# Editing a minibinder against a DUF721 domain-containing protein

The surface that this 94-residue minibinder covered on its target, a DUF721 domain-containing protein from Bacteroidota, ran from an N-terminal loop onto helices bearing both nonpolar and charged side chains.

Target sequence: MEKKKPTKMDKGMIISAIRLGFGEDVYKQYVEKEIAYSILPEILGPMVCRYIAEVKNRDGKLTIKITSGALKSNLIMQKNVLIIKINEKIGSKFVRDIVFL

Starting binder sequence: RRRRFRRRVLRRLRRDFGDEFLREAARAYRRLRDIDPDLVDRAFERFSGIDDRQLDMAVAYLRGDPEARRRFRRSDNRFAILAAIFAAAEAYLE

Computed backbone of the complex, before any changes:
């Protein structure tokens, strides 16, 4: 028997399976929810995410509503890094741009 | 019959990936139900009968095996992976 141990969880593998099986419309809707409820808290931490009121996706343009002006300014400065980190967790170049409101 | 399929898949995926994977699968299941409640049920109706060979390949896909990824990308069996994920998720949530 193989000496297999549990494989480390990779969120991108489940996302890939959803895209493969359910197609692009379901994939886009699923990834939008995944960004809002899992990926952003993992990247930014739960305390920062208290100030995120809304996350919407339109063809790769994420609109993120922030209830703190200071946080908004900080995240605008990090926009390109945030795009890279989000896409790494998704496993594809899903997000092209972020608009903070 | 659906119950036996789900339990078989749960035991396999828990063994190979552990409880962290099952929690992620359950989260995916819930999110997909929010998007379209019928999606998950249709997947189960279509794929409730995957055999051990298909399950082995689904596990290989989830591990990132290049051959499994290529095989499922071009096959009508590509839905077996979703059936496996959701079968485990449903059994885990019971």
């Amino acid at each position: 028997m193989e000496k297999k141990k549990p494989t480390k969880m990779d969120k991108g593998m489940i996302i890939s399976a959803i895209r493969l099986g359910f197609g692009e419309d379901v994939y886009k809707q699923y990834v939008e929810k995944e960004i809002a409820y899992s990926i952003l808290p993992e990247i930014l931490g739960p305390m920062v995410c208290r100030y995120i009121a809304e996350v919407k996706n339109r063809d790769g343009k994420l609109t993120i509503k922030i209830t703190s002006g200071a946080l908004k300014s900080n995240l605008i400065m990090q926009k390109n890094v945030l795009i890279i980190k989000i896409n790494e967790k998704i496993g594809s170049k899903f997000v092209r741009d972020i608009v903070f409101l | 019959r659906r119950r036996r399929f789900r339990r078989r898949v749960l035991r396999r995926l828990r063994r190979d990936f552990g409880d962290e994977f099952l929690r992620e699968a359950a989260r995916a299941y819930r999110r997909l139900r929010d998007i379209d409640p019928d999606l998950v049920d249709r997947a189960f109706e279509r794929f409730s009968g995957i055999d051990d060979r298909q399950l082995d390949m689904a596990v290989a896909y989830l591990r990132g095996d290049p051959e499994a990824r290529r095989r499922f990308r071009r096959s009508d069996n590509r839905f077996a992976i979703l059936a496996a994920i959701f079968a485990a998720a449903e059994a885990y949530l019971e």

All structures and changes in binding were predicted by computation, and none was checked by measurement. Each mutant was built from and compared with the template, the best design up to that point.

## Mutant 1

The binder carrying aspartate 16 to methionine, isoleucine 35 to asparagine and isoleucine 85 to tryptophan was predicted to engage the target far less strongly than the template. Ile35 had rested against target Gln29, Tyr30 and Lys33, whereas polar Asn35 only grazed Gln29 and Lys33. Met16 lost a backbone hydrogen bond to target Thr7. Trp85 reached target Ile14 and Ile18, apparently without compensating.

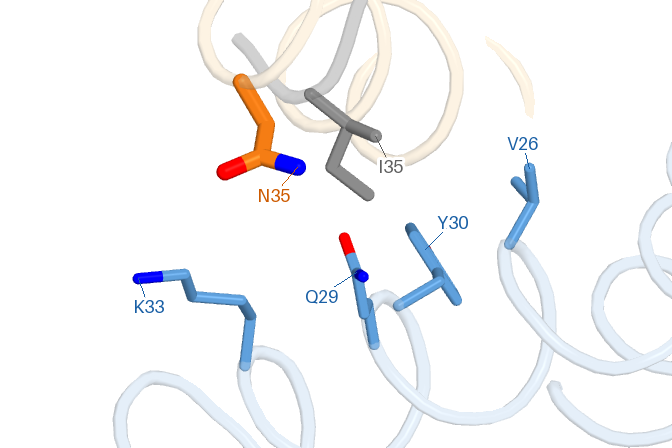
Isoleucine 35 to asparagine (old side chain gray, new orange) beside target Val26, Gln29, Tyr30 and Lys33 (blue). The close-ups each come from a single predicted structure, whose polar contacts are dashed; the text counts only contacts that most of the models share.

## Mutant 2

With aspartate 16 to leucine and arginine 69 to isoleucine, predicted binding persisted essentially unchanged, and the template was kept. Position 16 again lost its bond to target Thr7, and position 69 its faint contact with target Met13, suggesting that neither mattered much.

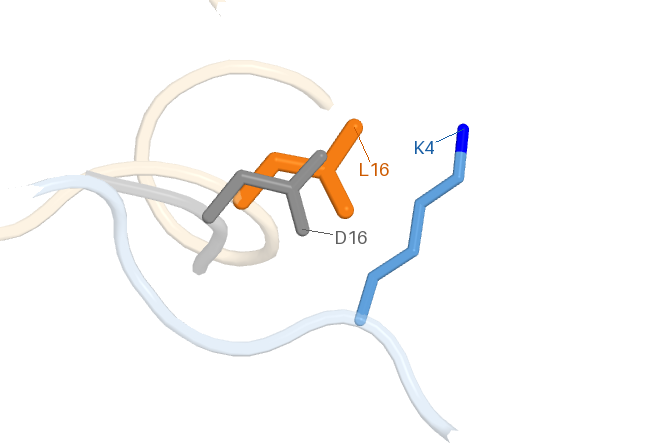
Aspartate 16 to leucine, with target Lys4.

## Mutant 3

Under arginine 31 to leucine and glutamate 90 to lysine, modelled binding was better, and this mutant became the template. Leu31 gave up a salt bridge to target Glu34 but still lay against Tyr30, Lys33 and Glu34, and added Tyr37. A nonpolar side chain plausibly suited these two aromatic rings. Position 90 made no lasting contact in either form, although its effect was not isolated.

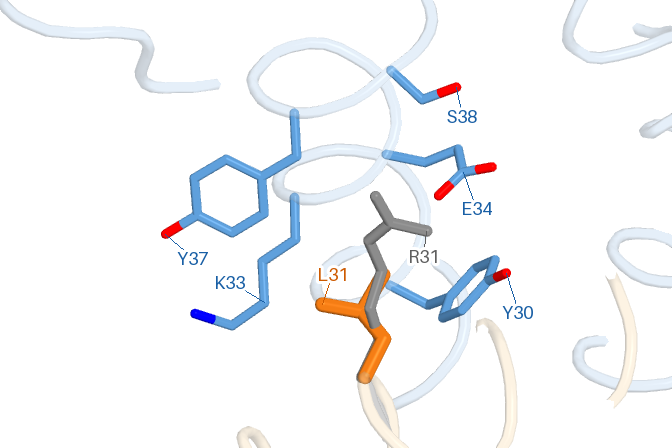
Arginine 31 to leucine, with target Tyr30, Lys33, Glu34 and Tyr37.

## Mutant 4

Leucine 31 to asparagine, isoleucine 35 to threonine and leucine 82 to valine were evaluated together. This binder was predicted to bind more weakly. Asn31 retained only target Tyr30, Thr35 exchanged its packing for a hydrogen bond to target Lys33, and Val82 lost target Gly21. Reduced nonpolar cover around the target's tyrosines was one likely cause.

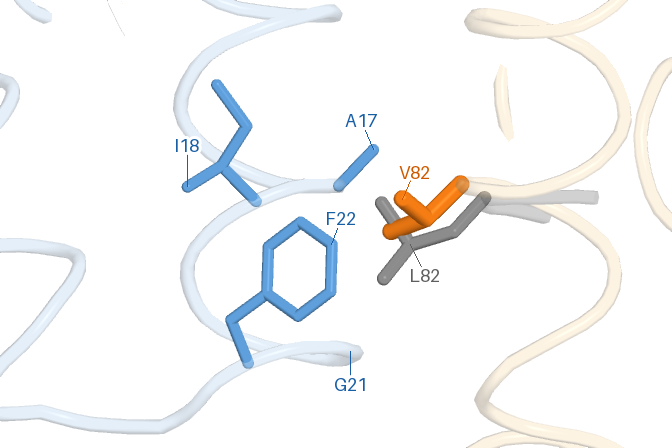
Leucine 82 to valine, with target Ala17, Ile18, Gly21 and Phe22.

## Mutant 5

Changing aspartate 16 to tyrosine and phenylalanine 86 to valine seemed to hurt predicted binding. Tyr16 formed a backbone hydrogen bond to target Thr7, while Val86 lost the ring's light contact with target Phe22. These small differences did not clearly explain the decline.

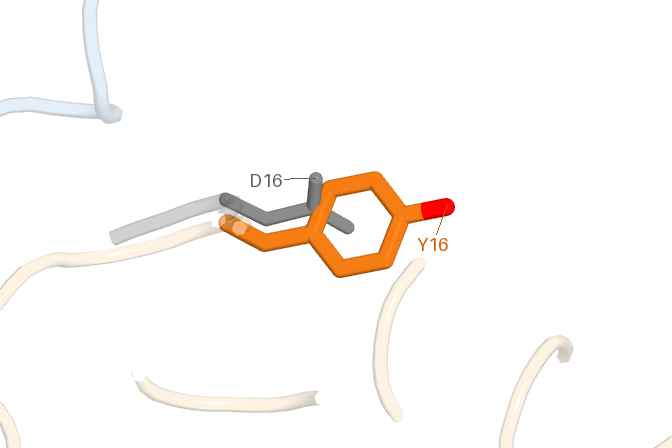
Aspartate 16 to tyrosine, with no target residue near enough to draw.

## Mutant 6

The binder carrying leucine 39 to isoleucine, leucine 62 to alanine and leucine 82 to lysine engaged the target far less strongly in the prediction. Ile39 preserved its contacts, but Ala62 no longer reached target Met13. Leu82 had covered target Ala17, Gly21 and Phe22, of which Lys82 kept only Gly21. Removing water from a charge is costly, so lysine probably suited this nonpolar patch poorly.

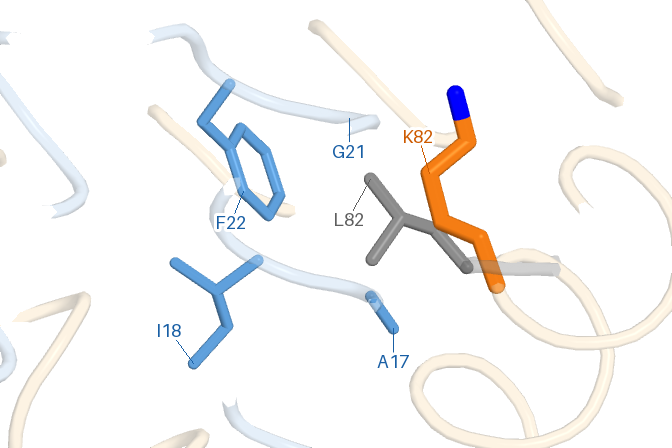
Leucine 82 to lysine, with target Ala17, Ile18, Gly21 and Phe22.

## Mutant 7

With phenylalanine 21 to isoleucine and phenylalanine 79 to tryptophan, computed binding stayed about level, and the template stood. Ile21 kept target Met9 but lost Met13 and Ile14, and Trp79 only brushed target Gly21. Binder Tyr61 and Ile85 picked up Met13 and Ile14, respectively, perhaps offsetting the losses.

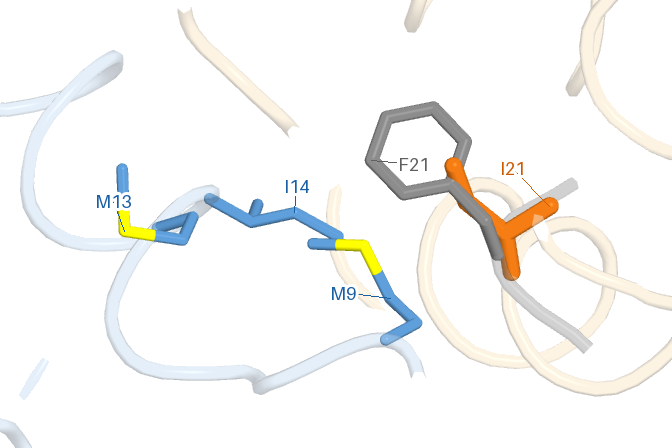
Phenylalanine 21 to isoleucine, with target Met9, Met13 and Ile14.

## Mutant 8

Under arginine 15 to glutamate, arginine 27 to tyrosine and leucine 32 to phenylalanine, predicted binding was far worse. Tyr27 lay against target Glu34 and Ser38 but forfeited the salt bridge to Glu34. Phe32 added target Val26, yet its rigid ring may have crowded the site, since binder Ile35 lost target Gln29. Glu15 merely skimmed target Pro6.

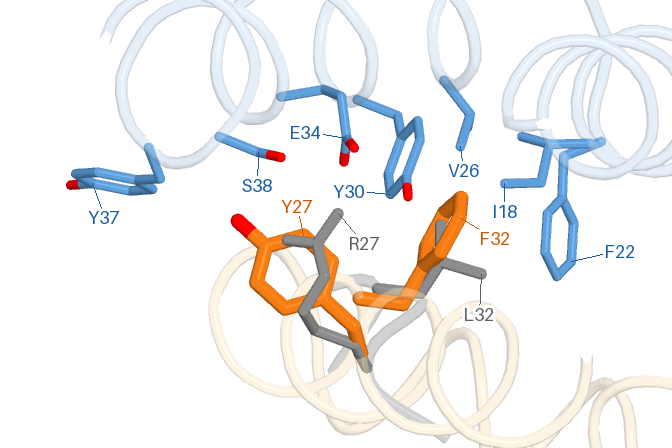
Leucine 32 to phenylalanine and arginine 27 to tyrosine, with target Phe22, Val26, Tyr30, Glu34 and Ser38.

## Mutant 9

Glutamate 20 to asparagine and leucine 62 to asparagine were evaluated next. This binder was expected to bind more weakly. Glu20 had leaned on target Met9 and Leu62 on target Met13, whereas the asparagines made only glancing contacts. Short polar side chains probably covered the methionines less well.

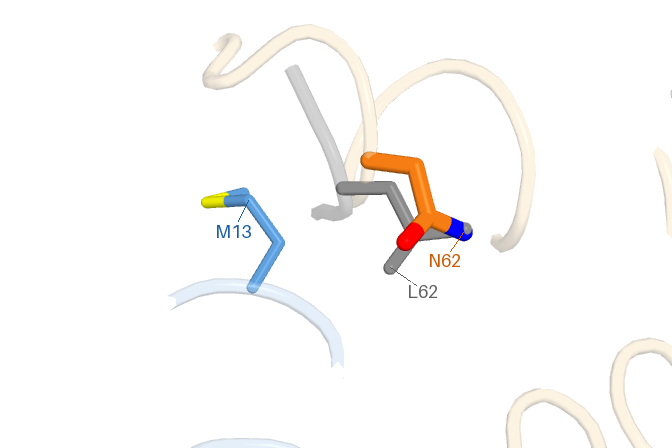
Leucine 62 to asparagine, with target Met13.

## Mutant 10

Changing phenylalanine 21 to alanine seemed to help predicted binding, and the edit entered the template. Ala21 kept target Met9 and released Met13 and Ile14. Binder Phe17 gained target Met9, Arg27 formed a hydrogen bond to target Ser38, and Tyr61 traded target Ser16 and Leu20 for Met13. Removing bulk, more than isoleucine had, may have let the binder settle differently.

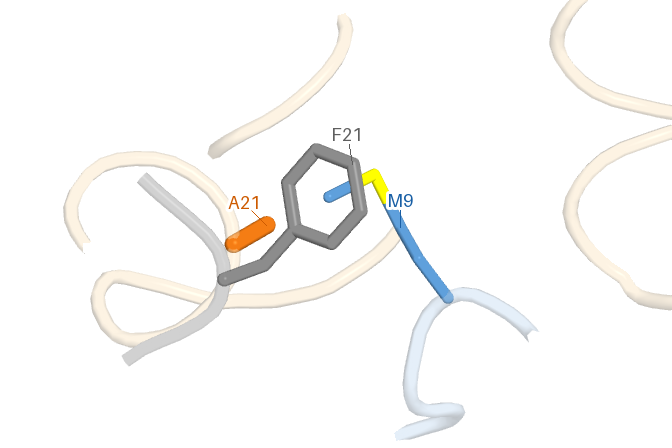
Phenylalanine 21 to alanine beside target Met9, with the old binder laid onto the new pose.

## Mutant 11

The binder carrying leucine 32 to methionine, aspartate 36 to phenylalanine and leucine 82 to valine was predicted to engage the target more strongly, and became the template. Flexible Met32 kept target Ile18, Phe22 and Tyr30 and added Val26. In a binder loop, Phe36 reached target Val26 and Gln29, where aspartate had made no stable contact. Val82 retained leucine's partners. Wider nonpolar cover around Val26 plausibly helped, although no edit was tested alone.

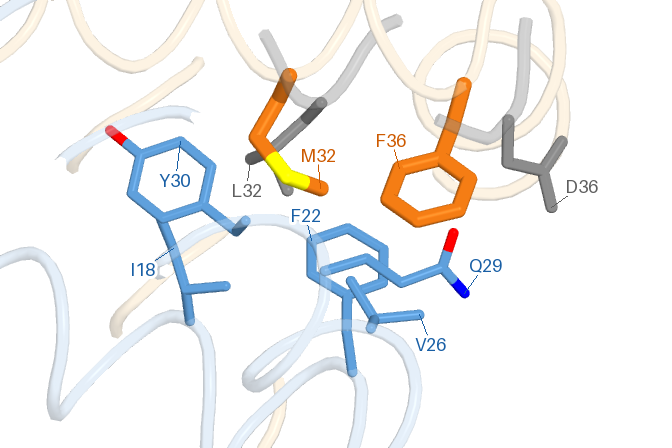
Leucine 32 to methionine and aspartate 36 to phenylalanine, with target Ile18, Phe22, Val26, Gln29 and Tyr30.

## Mutant 12

With phenylalanine 17 to leucine and tyrosine 61 to phenylalanine, modelled binding deteriorated. Phe61 still lay over target Ser16, Ala17 and Leu20 but lacked the hydroxyl that had bonded to Ser16. Leu17 lost the ring's packing against target Lys8 and Met9. Either loss could have been responsible.

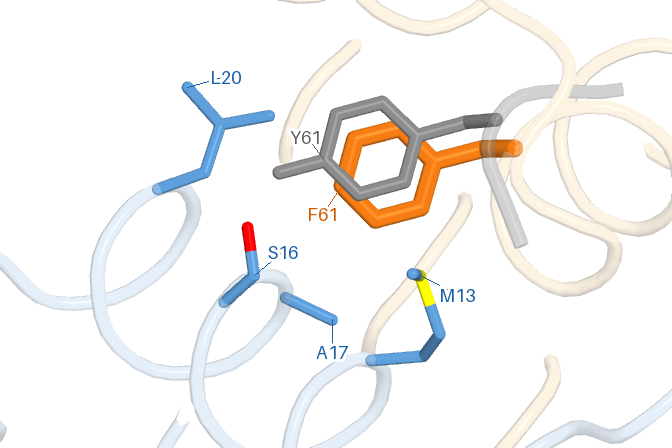
Tyrosine 61 to phenylalanine, with target Met13, Ser16, Ala17 and Leu20.

## Mutant 13

Under arginine 63 to glutamine, predicted binding was essentially unaffected, and the edit was not retained. Arg63 had only grazed target Pro6 and Thr7, so glutamine's lack of contact presumably cost little.

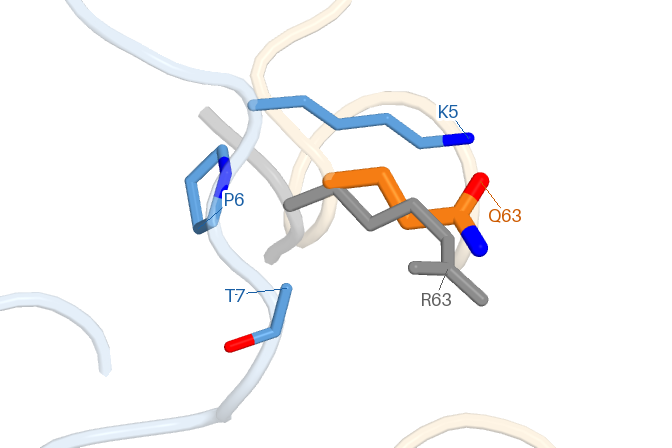
Arginine 63 to glutamine, with target Lys5, Pro6 and Thr7.

## Mutant 14

Leucine 62 to tryptophan, arginine 63 to phenylalanine and phenylalanine 79 to methionine were evaluated together. This binder was computed to bind far more weakly. Positions 62 and 79 kept their partners, and Phe63 settled against target Pro6. However, binder Phe72 lost target Leu20, and Val82 lost target Ala17 and Ile18, so the new rings may have displaced neighboring helices.

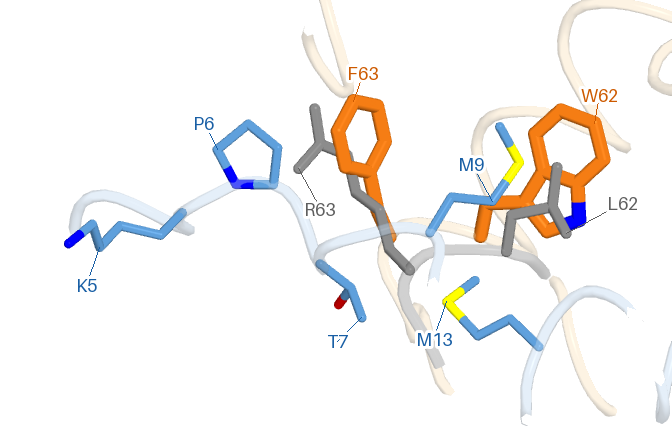
Leucine 62 to tryptophan and arginine 63 to phenylalanine, with target Pro6, Thr7, Met9 and Met13.

## Mutant 15

Changing alanine 21 to glutamate, arginine 27 to aspartate and phenylalanine 86 to alanine appeared to weaken predicted binding. Glu21 gained a hydrogen bond to the backbone of target Met9. Asp27, short and negative, lost the links to target Glu34 and Ser38, while Ala86 fell short of target Ile18 and Phe22. These losses probably outweighed the new bond.

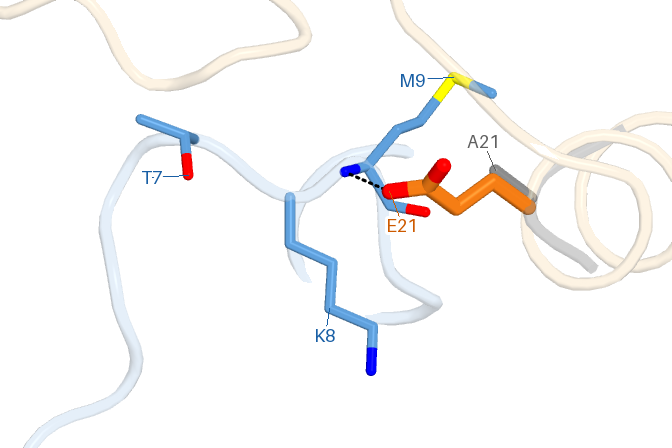
Alanine 21 to glutamate, with target Thr7, Lys8 and Met9.

## Mutant 16

The binder carrying valine 82 to alanine, isoleucine 85 to alanine and phenylalanine 86 to leucine engaged the target far less strongly in the model. All three edits shrank side chains on the binder's last helix. Positions 82 and 86 kept only target Phe22, and position 85 lost target Ile14, probably leaving the interface underfilled.

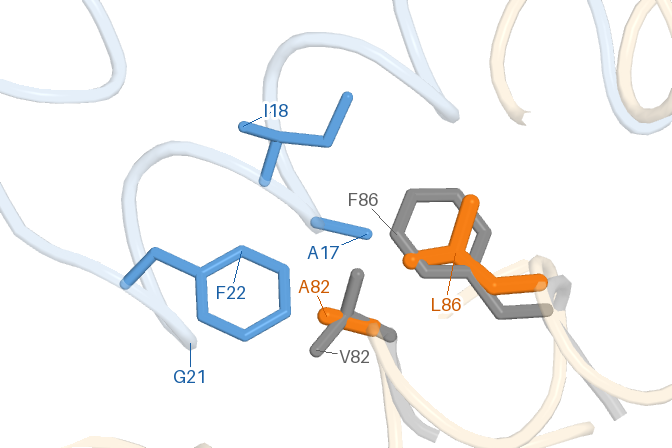
Valine 82 to alanine and phenylalanine 86 to leucine, with target Ala17, Ile18, Gly21 and Phe22.

## Mutant 17

With leucine 62 to arginine, predicted binding deteriorated sharply. Leu62 had spanned target Met9 and Met13, whereas Arg62 held only Met9. Binder Ile81 and Ile85 also lost target Ala17 and Ile14, respectively. This lone edit suggested that a long, charged side chain fitted poorly beside the methionines.

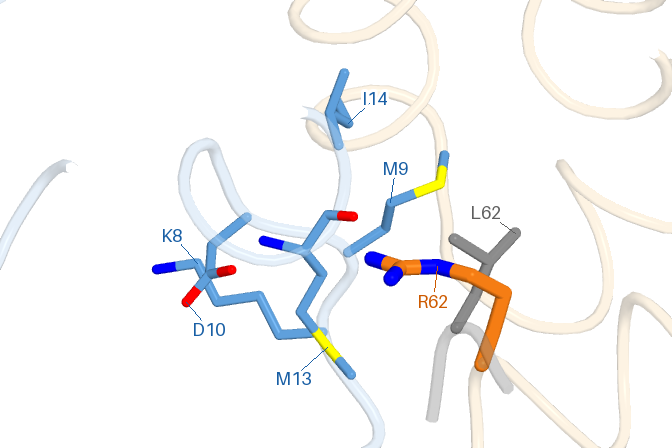
Leucine 62 to arginine, with target Lys8, Met9, Asp10, Met13 and Ile14.

## The final design and what the target favored

The best design was mutant 11, predicted to bind far better than the starting binder. It had acquired Ala21, Leu31, Met32, Phe36, Val82 and Lys90.

Final binder sequence: RRRRFRRRVLRRLRRDFGDEALREAARAYRLMRDIFPDLVDRAFERFSGIDDRQLDMAVAYLRGDPEARRRFRRSDNRFAIVAAIFAAAKAYLE

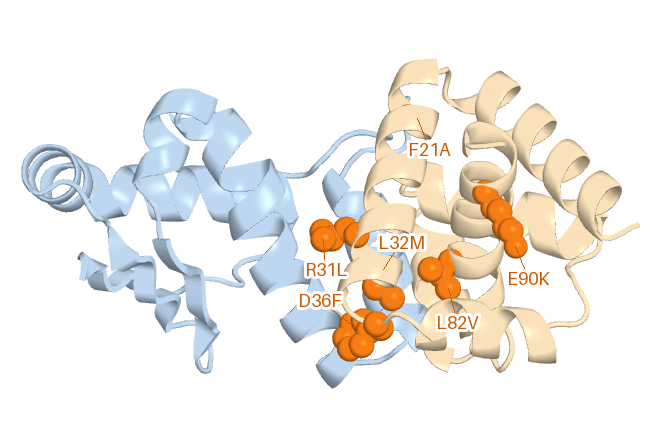
The final complex, with the target pale blue, the binder pale orange and the changed side chains as orange spheres.

The predictions favored a broad nonpolar face on the binder. Val82, Ile85 and Phe86 covered target Ile14, Ala17, Ile18 and Phe22, while binder Met32, Phe36 and Leu39 surrounded target Val26. Aliphatic side chains at binder positions 31 and 35 suited the region around target Tyr30, and leucine at 62 suited target Met9 and Met13. Nearby, small alanine was preferred at binder position 21. Less certainly, the predictions favored keeping binder Phe17 against the target's loop, Arg27 opposite target Glu34 and Tyr61 beside target Ser16.

They disfavored positive charge at binder positions 62 and 82, short polar residues at 31, 35 and 62, large rings at 32 and 62, and shrinking 82, 85 and 86 together. Of these warnings, only that against arginine at 62 rested on an isolated edit.